# Antibody variants against a protein from plasmid pRGF00143

The target is a protein from uncultured bacterium plasmid pRGF00143.

Target sequence (residues written without a prefix): MGMKYYRLFDTLNRKDMKKSDLRKILSPRTIAKLSKGESISGETIEKICSFLNCQPENIMEYVPEEPEQVPHQSEK

Starting antibody Fv (heavy chain H: and light chain L:, each numbered sequentially): VH: QITLKESGPTLVKPTQTLTLTCTVSGFSVADYFVNWIRQPPGKALEWLGVIYINGNAYYNAAFMSRLTITKDNSKNQVVLTMNNMDPVDTATYYCARGFRPYGVGAFAYWGQGTLVTVSS VL: DIQMTQSPSSLSASVGDRVTITCKASQDILDYLAWYQQKPGKAPKLLIYDATTRFTGVPDRFSGSGYGTDFTFTISSLQPEDIATYFCQQDDRSPLTFGQGTKLEIK

The predicted pose of the binder on its target:
């Protein structure tokens, strides 16, 4: 999967927060999906950003899975 | 099959620097967090730290002044470096991976462990 | 840091006995609690995660219960191969912390 959510756990650690704090806004299933790297909704991203007072880049990163999948506008 | 293996066993003298290499197979360190845990003889396990897929490492505060965790994605290796070793650091050292890719905890996969002895 | 306190420190039981080990967290960790088995000279083996869920391949005589701060690990019918030390571990908050262990022996 190209969308990575590991930064969420980085952000929790930097804010000295716990997984149990996320249970205030997210179900156990949703937290497990984040830990597995499975896809989540934009609504879930909004909830997390609001709760942590952060931006989407603080919880996720896009990483291309295949080296040759380059956008059509690649230049040089 | 997922395996992790620590280098060693290692004998170091007090004040010397310990370097341990964890070599993994069956998964990529580019996709999963890897942890270091140690166990002094007859004592509880102590979590040392974790390295994230992006190379950021986080440490138990008790060790962070002398502990560094790094990795090489191309070699599928994670390296623990601990400075200024003392006899109380004598322990079995493990690398371990969580059940889930981004999990810290619920360690489903462990190396066999490597004995580190610190003595003059 | 979250302290994990196990009880008892050691115990002896007979084959077929029901064995109960408790673990107490110094703070509310909800269900972010794992149980491990460790035999002498071996790495720990994950038995239970999320307080109650058996890891793949773990026999159903092993179970976990609890929520919040008080947790229980049970072996419903002790087998000879269950001689080991058992540890709880919280994975709610860094640093991850382990109980001191409970050494289980067979009479």
């Amino acid at each position: 999967m190209g969308m990575k959510y590991y930064r969420l756990f980085d952000t929790l650690n930097r804010k000295d927060m716990k997984k149990s704090d996320l249970r205030k806004i997210l179900s156990p299933r949703t937290i497990a999906k984040l830990s597995k790297g499975e896809s989540i909704s934009g609504e879930t991203i909004e909830k997390i950003c609001s709760f942590l007072n952060c931006q989407p880049e603080n919880i996720m990163e896009y990483v291309p899975e295949e080296p040759e999948q380059v956008p059509h506008q690649s230049e040089k | 099959q997922i395996t992790l293996k620590e280098s060693g066993p290692t004998l170091v003298k007090p004040t010397q620097t310990l370097t341990l290499t964890c070599t993994v197979s069956g998964f990529s360190v580019a996709d999963y967090f890897v942890n270091w845990i140690r166990q002094p003889p007859g004592k509880a396990l102590e979590w040392l730290g974790v390295i994230y897929i992006n190379g950021n490492a986080y440490y138990n505060a008790a060790f962070m002044s002398r502990l560094t965790i790094t990795k090489d994605n191309s070699k599928n290796q994670v390296v623990l470096t601990m400075n200024n070793m003392d006899p109380v650091d004598t322990a079995t050292y493990y690398c371990a991976r969580g059940f889930r890719p981004y999990g810290v905890g619920a360690f489903a996969y462990w190396g066999q462990g490597t004995l580190v002895t610190v003595s003059s | 840091d979250i302290q994990m306190t196990q009880s008892p420190s050691s115990l002896s039981a007979s084959v077929g006995d029901r064995v109960t080990i408790t673990c107490k967290a110094s703070q509310d960790i909800l269900d972010y609690l794992a149980w491990y088995q460790q035999k002498p000279g071996k790495a720990p083996k994950l038995l239970i995660y999320d307080a109650t869920t058996r890891f793949t391949g773990v026999p159903d005589r092993f179970s976990g219960s609890g929520y919040g701060t008080d947790f229980t690990f049970t072996i419903s019918s002790l087998q000879p191969e269950d001689i080991a030390t058992y540890f709880c571990q919280q994975d709610d908050r860094s640093p991850l912390t382990f109980g001191q262990g409970t050494k289980l022996e067979i009479k």

Every structure and outcome here is a computed prediction, with no laboratory measurement behind it.

## Around target Y6, K19 and K36

The first variant is H:I53->P/L:D91->H. In the starting design, H:I53 in CDR-H2 rests against target K4 and Y6, while L:D91 in CDR-L3 holds K19 through a salt bridge and a backbone hydrogen bond. The predicted binding outcome, compared with the start, is a gain, and this variant becomes the baseline.

The proline keeps the Y6 contact, the histidine trades the salt bridge for a hydrogen bond, and H:F33 now reaches F9. Proline restricts the backbone and may steady its loop, but this pairing cannot apportion the credit.

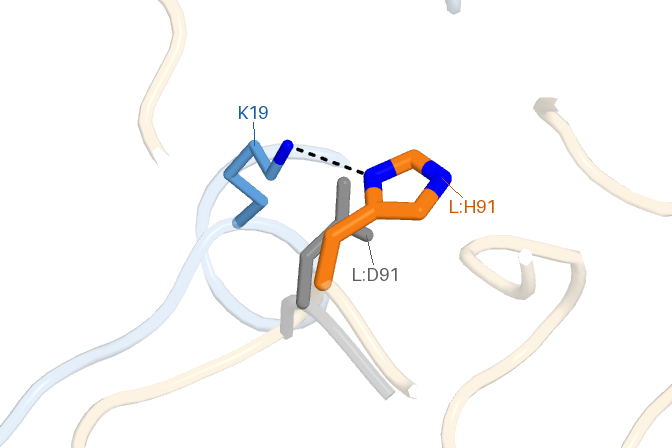
L:D91->H beside target K19, with the old side chain gray, the new one orange and the target's residues blue. Throughout, dashed lines are the polar contacts of just the one model drawn; the description keeps to bonds found in a majority of the models.

Next comes L:Y32->D in CDR-L1, where the tyrosine lies against K19 and R23 and hydrogen-bonds to R23. Predicted affinity is sharply down, and the baseline stays. The variant has no reliable modelled placement on the target. An acid looks like a natural partner for these basic residues, but aspartate probably cannot cover their long side chains as a ring does.

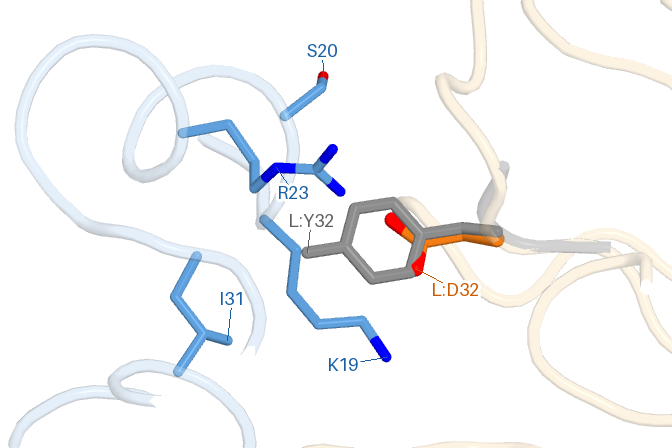
L:Y32->D laid onto the baseline pose, with target K19, S20, R23 and I31.

H:R100->K/L:Y32->W changes the same tyrosine along with a CDR-H3 arginine, which touches A32, S35 and K36 and brings its positive charge close to that of K36. It would seem that the pair leaves predicted affinity lower, so neither mutation is kept. The lysine loses A32, the tryptophan adds S20 and I31 but lacks the R23 hydrogen bond, and L:D92 stops packing against S20. The larger ring may disturb its neighbors, though either mutation could be responsible.

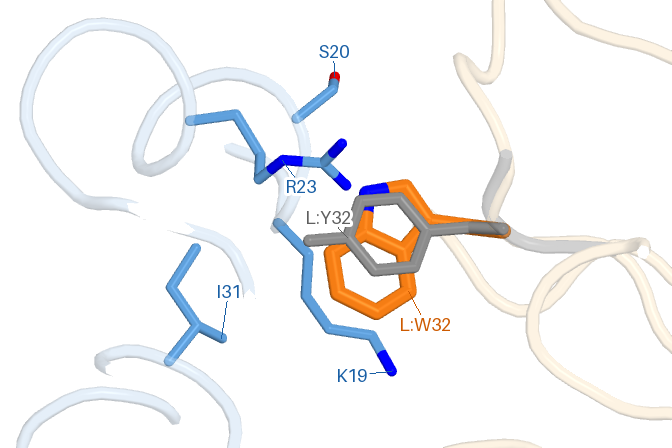
L:Y32->W among target K19, S20, R23 and I31.

H:R100->K/H:Y102->F pairs the same arginine mutation with a change to H:Y102, which sits among Y5, Y6, F9, S35 and G37 and bonds backbone to backbone with S35. Modelled binding after these mutations is weaker, and both are dropped. The lysine touches only S35. The phenylalanine keeps the backbone bond but exchanges Y5 and F9 for K4 and K36. The hydroxyl may help position the ring, although its removal is not tested alone.

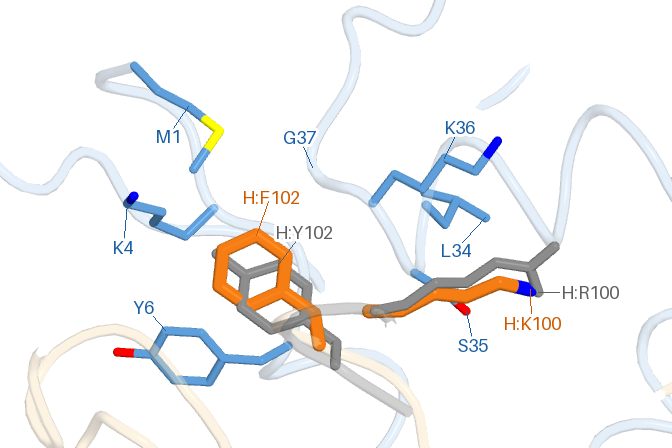
H:R100->K/H:Y102->F with target residues including K4, Y6, S35, K36 and G37.

## Charged residues at target D10, K18 and R23

H:Y58->R replaces a CDR-H2 tyrosine that leans on D10 and N13 and hydrogen-bonds to D10 and R14. Carrying it, the binder is predicted to interact far more weakly than the baseline, which stands. No dependable pose emerges. Arginine could in principle pair with D10, but it gives up the ring and may be repelled by R14.

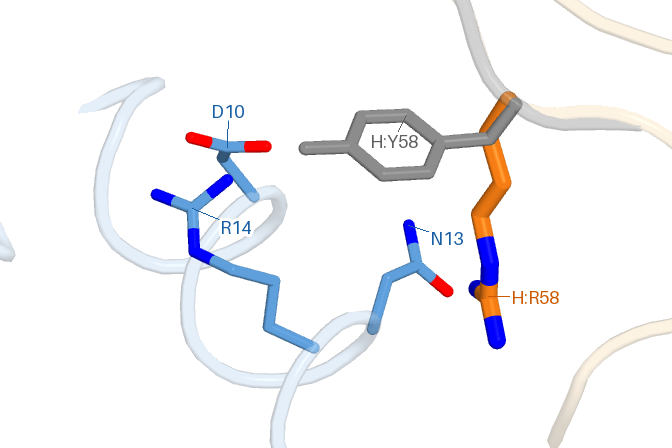
H:Y58->R laid onto the baseline pose, near target D10, N13 and R14.

H:Y58->L puts an uncharged, hydrophobic side chain at the same site beside D10 and N13. Computed binding worsens greatly, and the tyrosine stays. The pose is again too uncertain to read. Since leucine also fares badly, charge repulsion cannot be the whole explanation, and the site probably favors a flat ring with a hydrogen-bonding tip.

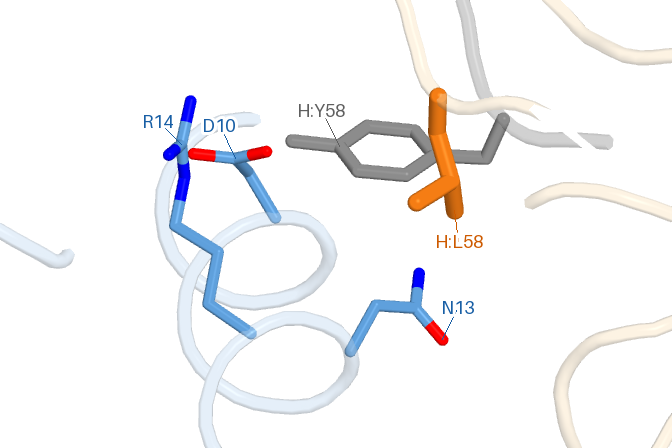
H:Y58->L near target D10, N13 and R14.

L:D31->Y/L:R93->K alters an aspartate that forms a salt bridge with R23 and an arginine that lies against K18 despite their like charges. The predicted outcome relative to the baseline is a large loss, and the pair is set aside. There is no trustworthy pose to inspect. Losing the salt bridge is a plausible cost, but its effect cannot be separated here from that of the lysine.

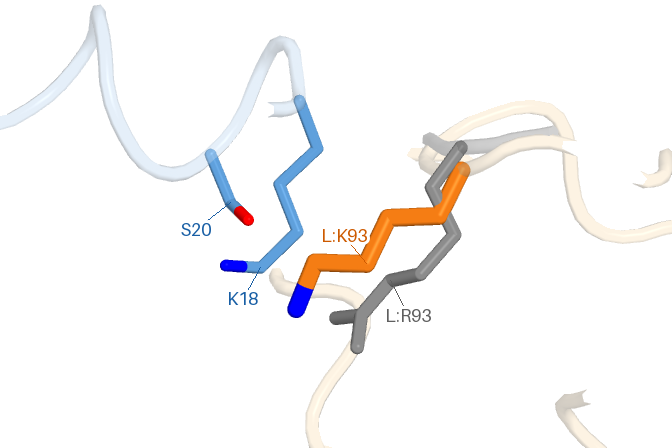
L:R93->K laid onto the baseline pose, with target K18 and S20.

## CDR-H3 and the light chain beside target K19

H:R100->G removes the side chain that touches A32, S35 and K36. Predicted affinity is up, and the mutation joins the baseline. Glycine only grazes S35, so added packing is an unlikely cause. Relief of repulsion with K36, which lysine would not offer, may outweigh the lost contacts, and glycine's flexible backbone may also help the loop settle.

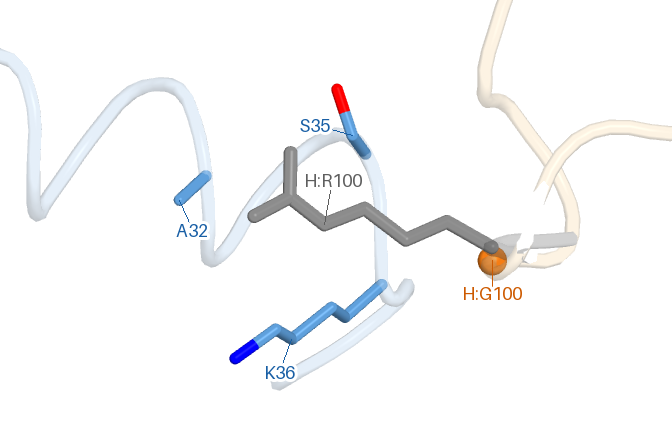
H:R100->G beside target A32, S35 and K36.

L:Y32->E returns to the tyrosine against K19 and R23 with a longer acid. This appears to leave predicted affinity far lower, and the baseline is unchanged. The glutamate does form salt bridges with K19 and R23, but L:H91 loses its hydrogen bonds to K19, and L:D92 loses a bond to the K19 backbone. Pairing charges evidently does not make up for the missing ring and the disturbed network around it.

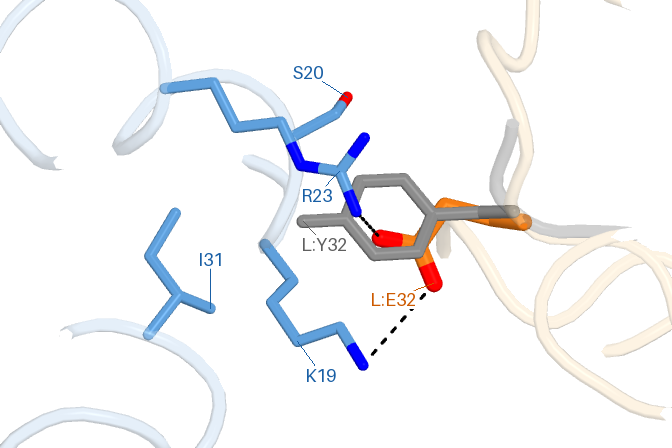
L:Y32->E among target K19, S20, R23 and I31.

H:V104->Q changes a CDR-H3 valine whose backbone hydrogen-bonds to K19. Modelled binding after this mutation is stronger, so it is carried forward. The glutamine makes only glancing contact with N13 and K19, and the backbone bond no longer appears. A polar side chain may suit these polar surroundings, but the contacts do not explain the gain.

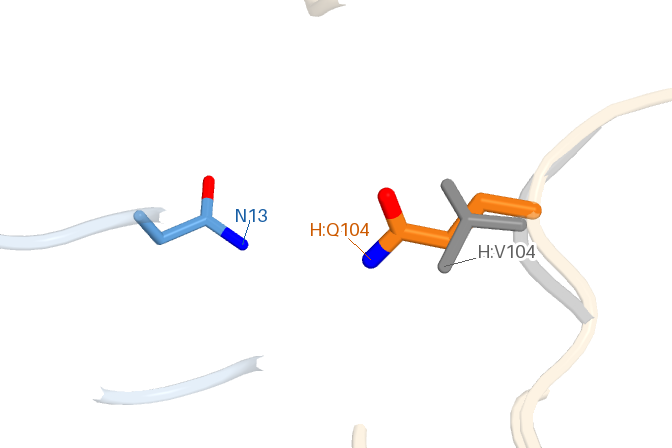
H:V104->Q beside target N13.

L:Y32->W now comes on its own, enlarging the ring that meets K19 and R23. With it, the binder forms a weaker predicted interaction than the baseline does, and tyrosine is retained. Tryptophan spreads across K19, S20, R23 and I31 without hydrogen-bonding to R23. Touching more of the target need not mean fitting it better, and tyrosine's size and hydroxyl seem the closer match.

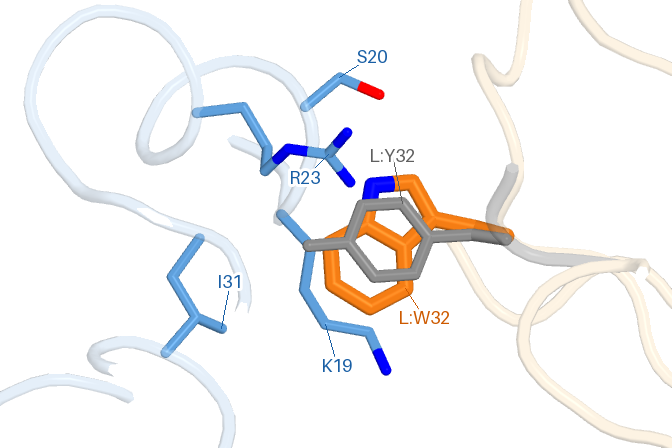
L:Y32->W with target K19, S20, R23 and I31.

## CDR-H2 along the helix bearing target Y6 and F9

In H:Y52->G/H:G100->M, the tyrosine being replaced covers F9 and D10 and hydrogen-bonds to N13 and the F9 backbone, while the glycine just brushes S35 and K36. Computed binding worsens, and neither mutation is adopted. H:G52 has no consistent contact, and H:N56 loses its hydrogen bond to D10, although the methionine settles against S35 and K36. The missing tyrosine is a likely cost, but renewed bulk in CDR-H3 could contribute too.

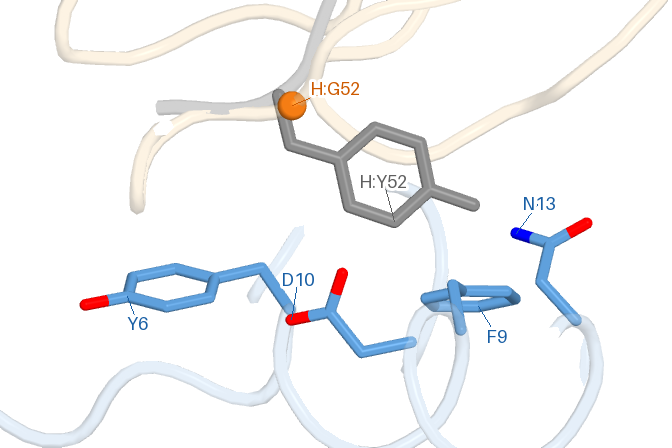
H:Y52->G facing target Y6, F9, D10 and N13.

H:P53->I restores the starting residue where proline rests on Y6. Against the baseline, the predicted result is a large loss, so proline stays. Isoleucine scarcely reaches Y6, H:F33 loses F9, H:Y58 no longer packs against D10, and L:D92 loses a bond to the K19 backbone. This variant isolates the proline's contribution, and the scattered losses suggest that it helps seat the whole binder.

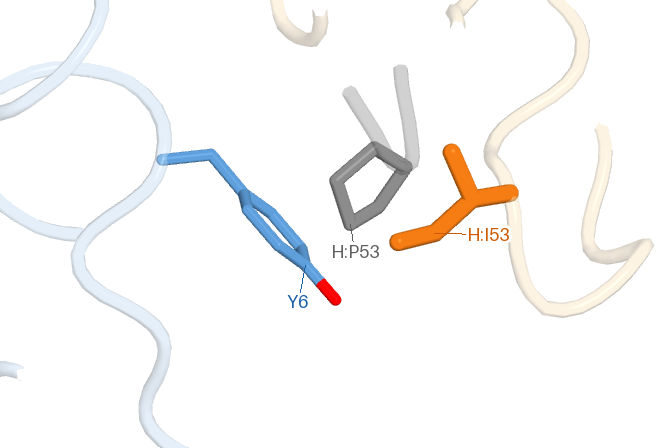
H:P53->I beside target Y6.

## Target K18 to R23 and the neighboring heavy-chain contacts

L:Y32->Q offers K19 and R23 a neutral amide in place of the tyrosine ring. Predicted affinity drops steeply, and the variant is discarded. Glutamine only skims R23. H:Y102 gains a hydrogen bond to the Y5 backbone, but H:Y52 loses its bond to the F9 backbone, and the packing of H:Y58 on D10 and L:L30 on S20 disappears. The ring probably supports the positioning of both chains in a way that polarity alone cannot.

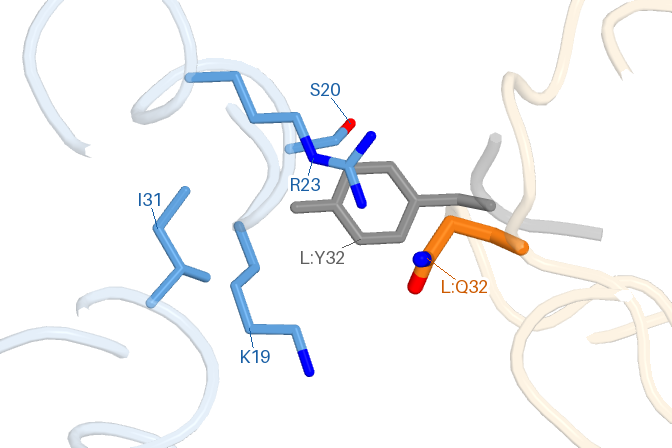
L:Y32->Q among target K19, S20, R23 and I31.

L:R93->K alone changes the arginine lying against K18 while keeping its charge. It would seem to leave computed affinity lower, and arginine remains. Lysine touches D16 and K18 and forms a salt bridge with D16, while L:D28 gains a backbone hydrogen bond to K18 and L:Y32 reaches S20. However, the hydrogen bonds from H:Y52 to the F9 backbone and from H:N56 to D10 are lost. The local gains may come at the expense of the heavy chain's fit.

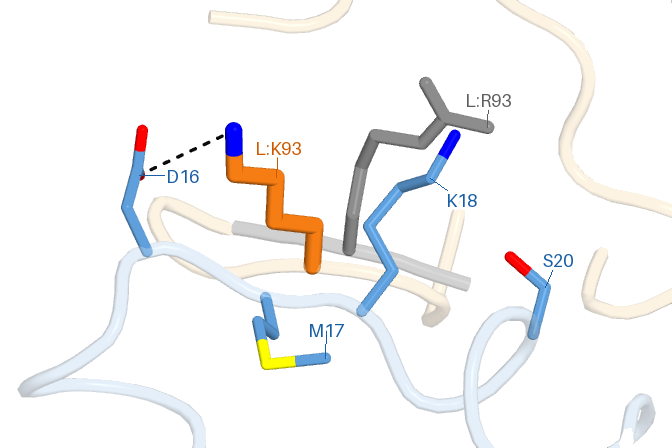
L:R93->K with target D16, M17, K18 and S20.

H:Y52->K/L:Y32->M replaces the ring that meets F9, D10 and N13 and the ring that meets K19 and R23. Predicted binding afterward is far weaker, and the baseline holds. The binder cannot be placed with confidence. Flexible side chains probably substitute poorly for these tyrosines, in line with the other variants at both positions, though their separate effects are unknown.

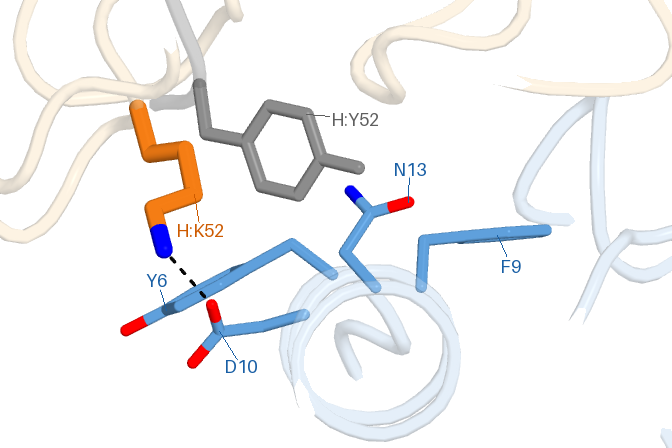
H:Y52->K facing target Y6, F9, D10 and N13.

L:D31->N/L:R93->K neutralizes the salt-bridge partner of R23 and again changes the arginine beside K18. Carrying both, the binder is expected to interact far more weakly than the baseline, and neither is kept. No reliable pose is available. L:R93->K alone costs less on this baseline, and asparagine is close to aspartate in shape, so the negative charge of L:D31 probably matters.

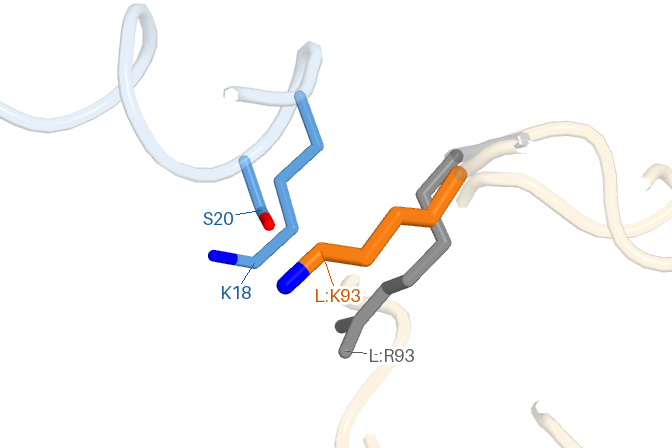
L:R93->K laid onto the baseline pose, beside target K18 and S20.

## The whole interface

The best design carries H:I53->P/H:R100->G/H:V104->Q/L:D91->H. Its predicted binding is far better than that of the start, and its interface is modelled with confidence.

Final sequence: VH: QITLKESGPTLVKPTQTLTLTCTVSGFSVADYFVNWIRQPPGKALEWLGVIYPNGNAYYNAAFMSRLTITKDNSKNQVVLTMNNMDPVDTATYYCARGFGPYGQGAFAYWGQGTLVTVSS VL: DIQMTQSPSSLSASVGDRVTITCKASQDILDYLAWYQQKPGKAPKLLIYDATTRFTGVPDRFSGSGYGTDFTFTISSLQPEDIATYFCQQHDRSPLTFGQGTKLEIK

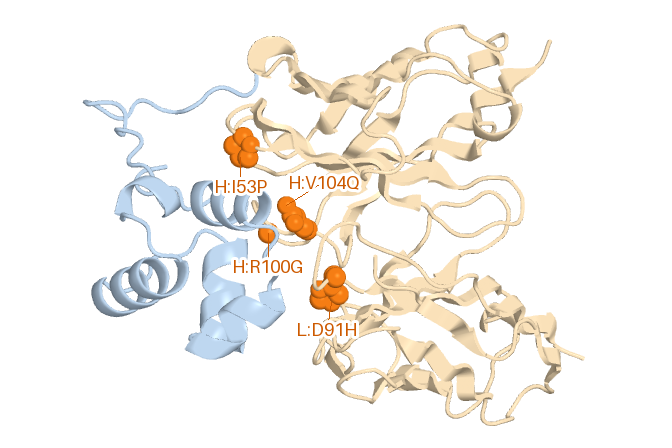
The whole final complex, with the target pale blue, the binder pale orange and the side chains that differ from the start as orange spheres.

Along the target helix bearing Y6, F9, D10 and N13, the predictions favor proline at H:53 and a tyrosine at H:58 that both packs and hydrogen-bonds. H:Y52 appears to do similar work, as does H:Y102 between Y6 and S35, though the evidence for each comes from paired mutations. H:F33 adds packing against Y6 and F9, and H:N54 and H:N56 hydrogen-bond to D10. In CDR-H3, glycine is preferred to arginine at H:100 near K36, and glutamine to valine at H:104 for reasons that remain unclear.

On the basic patch of K18, K19 and R23, the predictions favor tyrosine at L:32, an acid at L:31 and arginine over lysine at L:93. L:H91 and L:D92 supply hydrogen bonds around K19, although the histidine's own benefit is never isolated.

The predictions argue most strongly against replacing H:Y58 or L:Y32 with nonaromatic side chains, restoring isoleucine at H:53, or removing the charge opposite R23. They also caution against a new salt bridge or a larger ring when it costs hydrogen bonds already in place.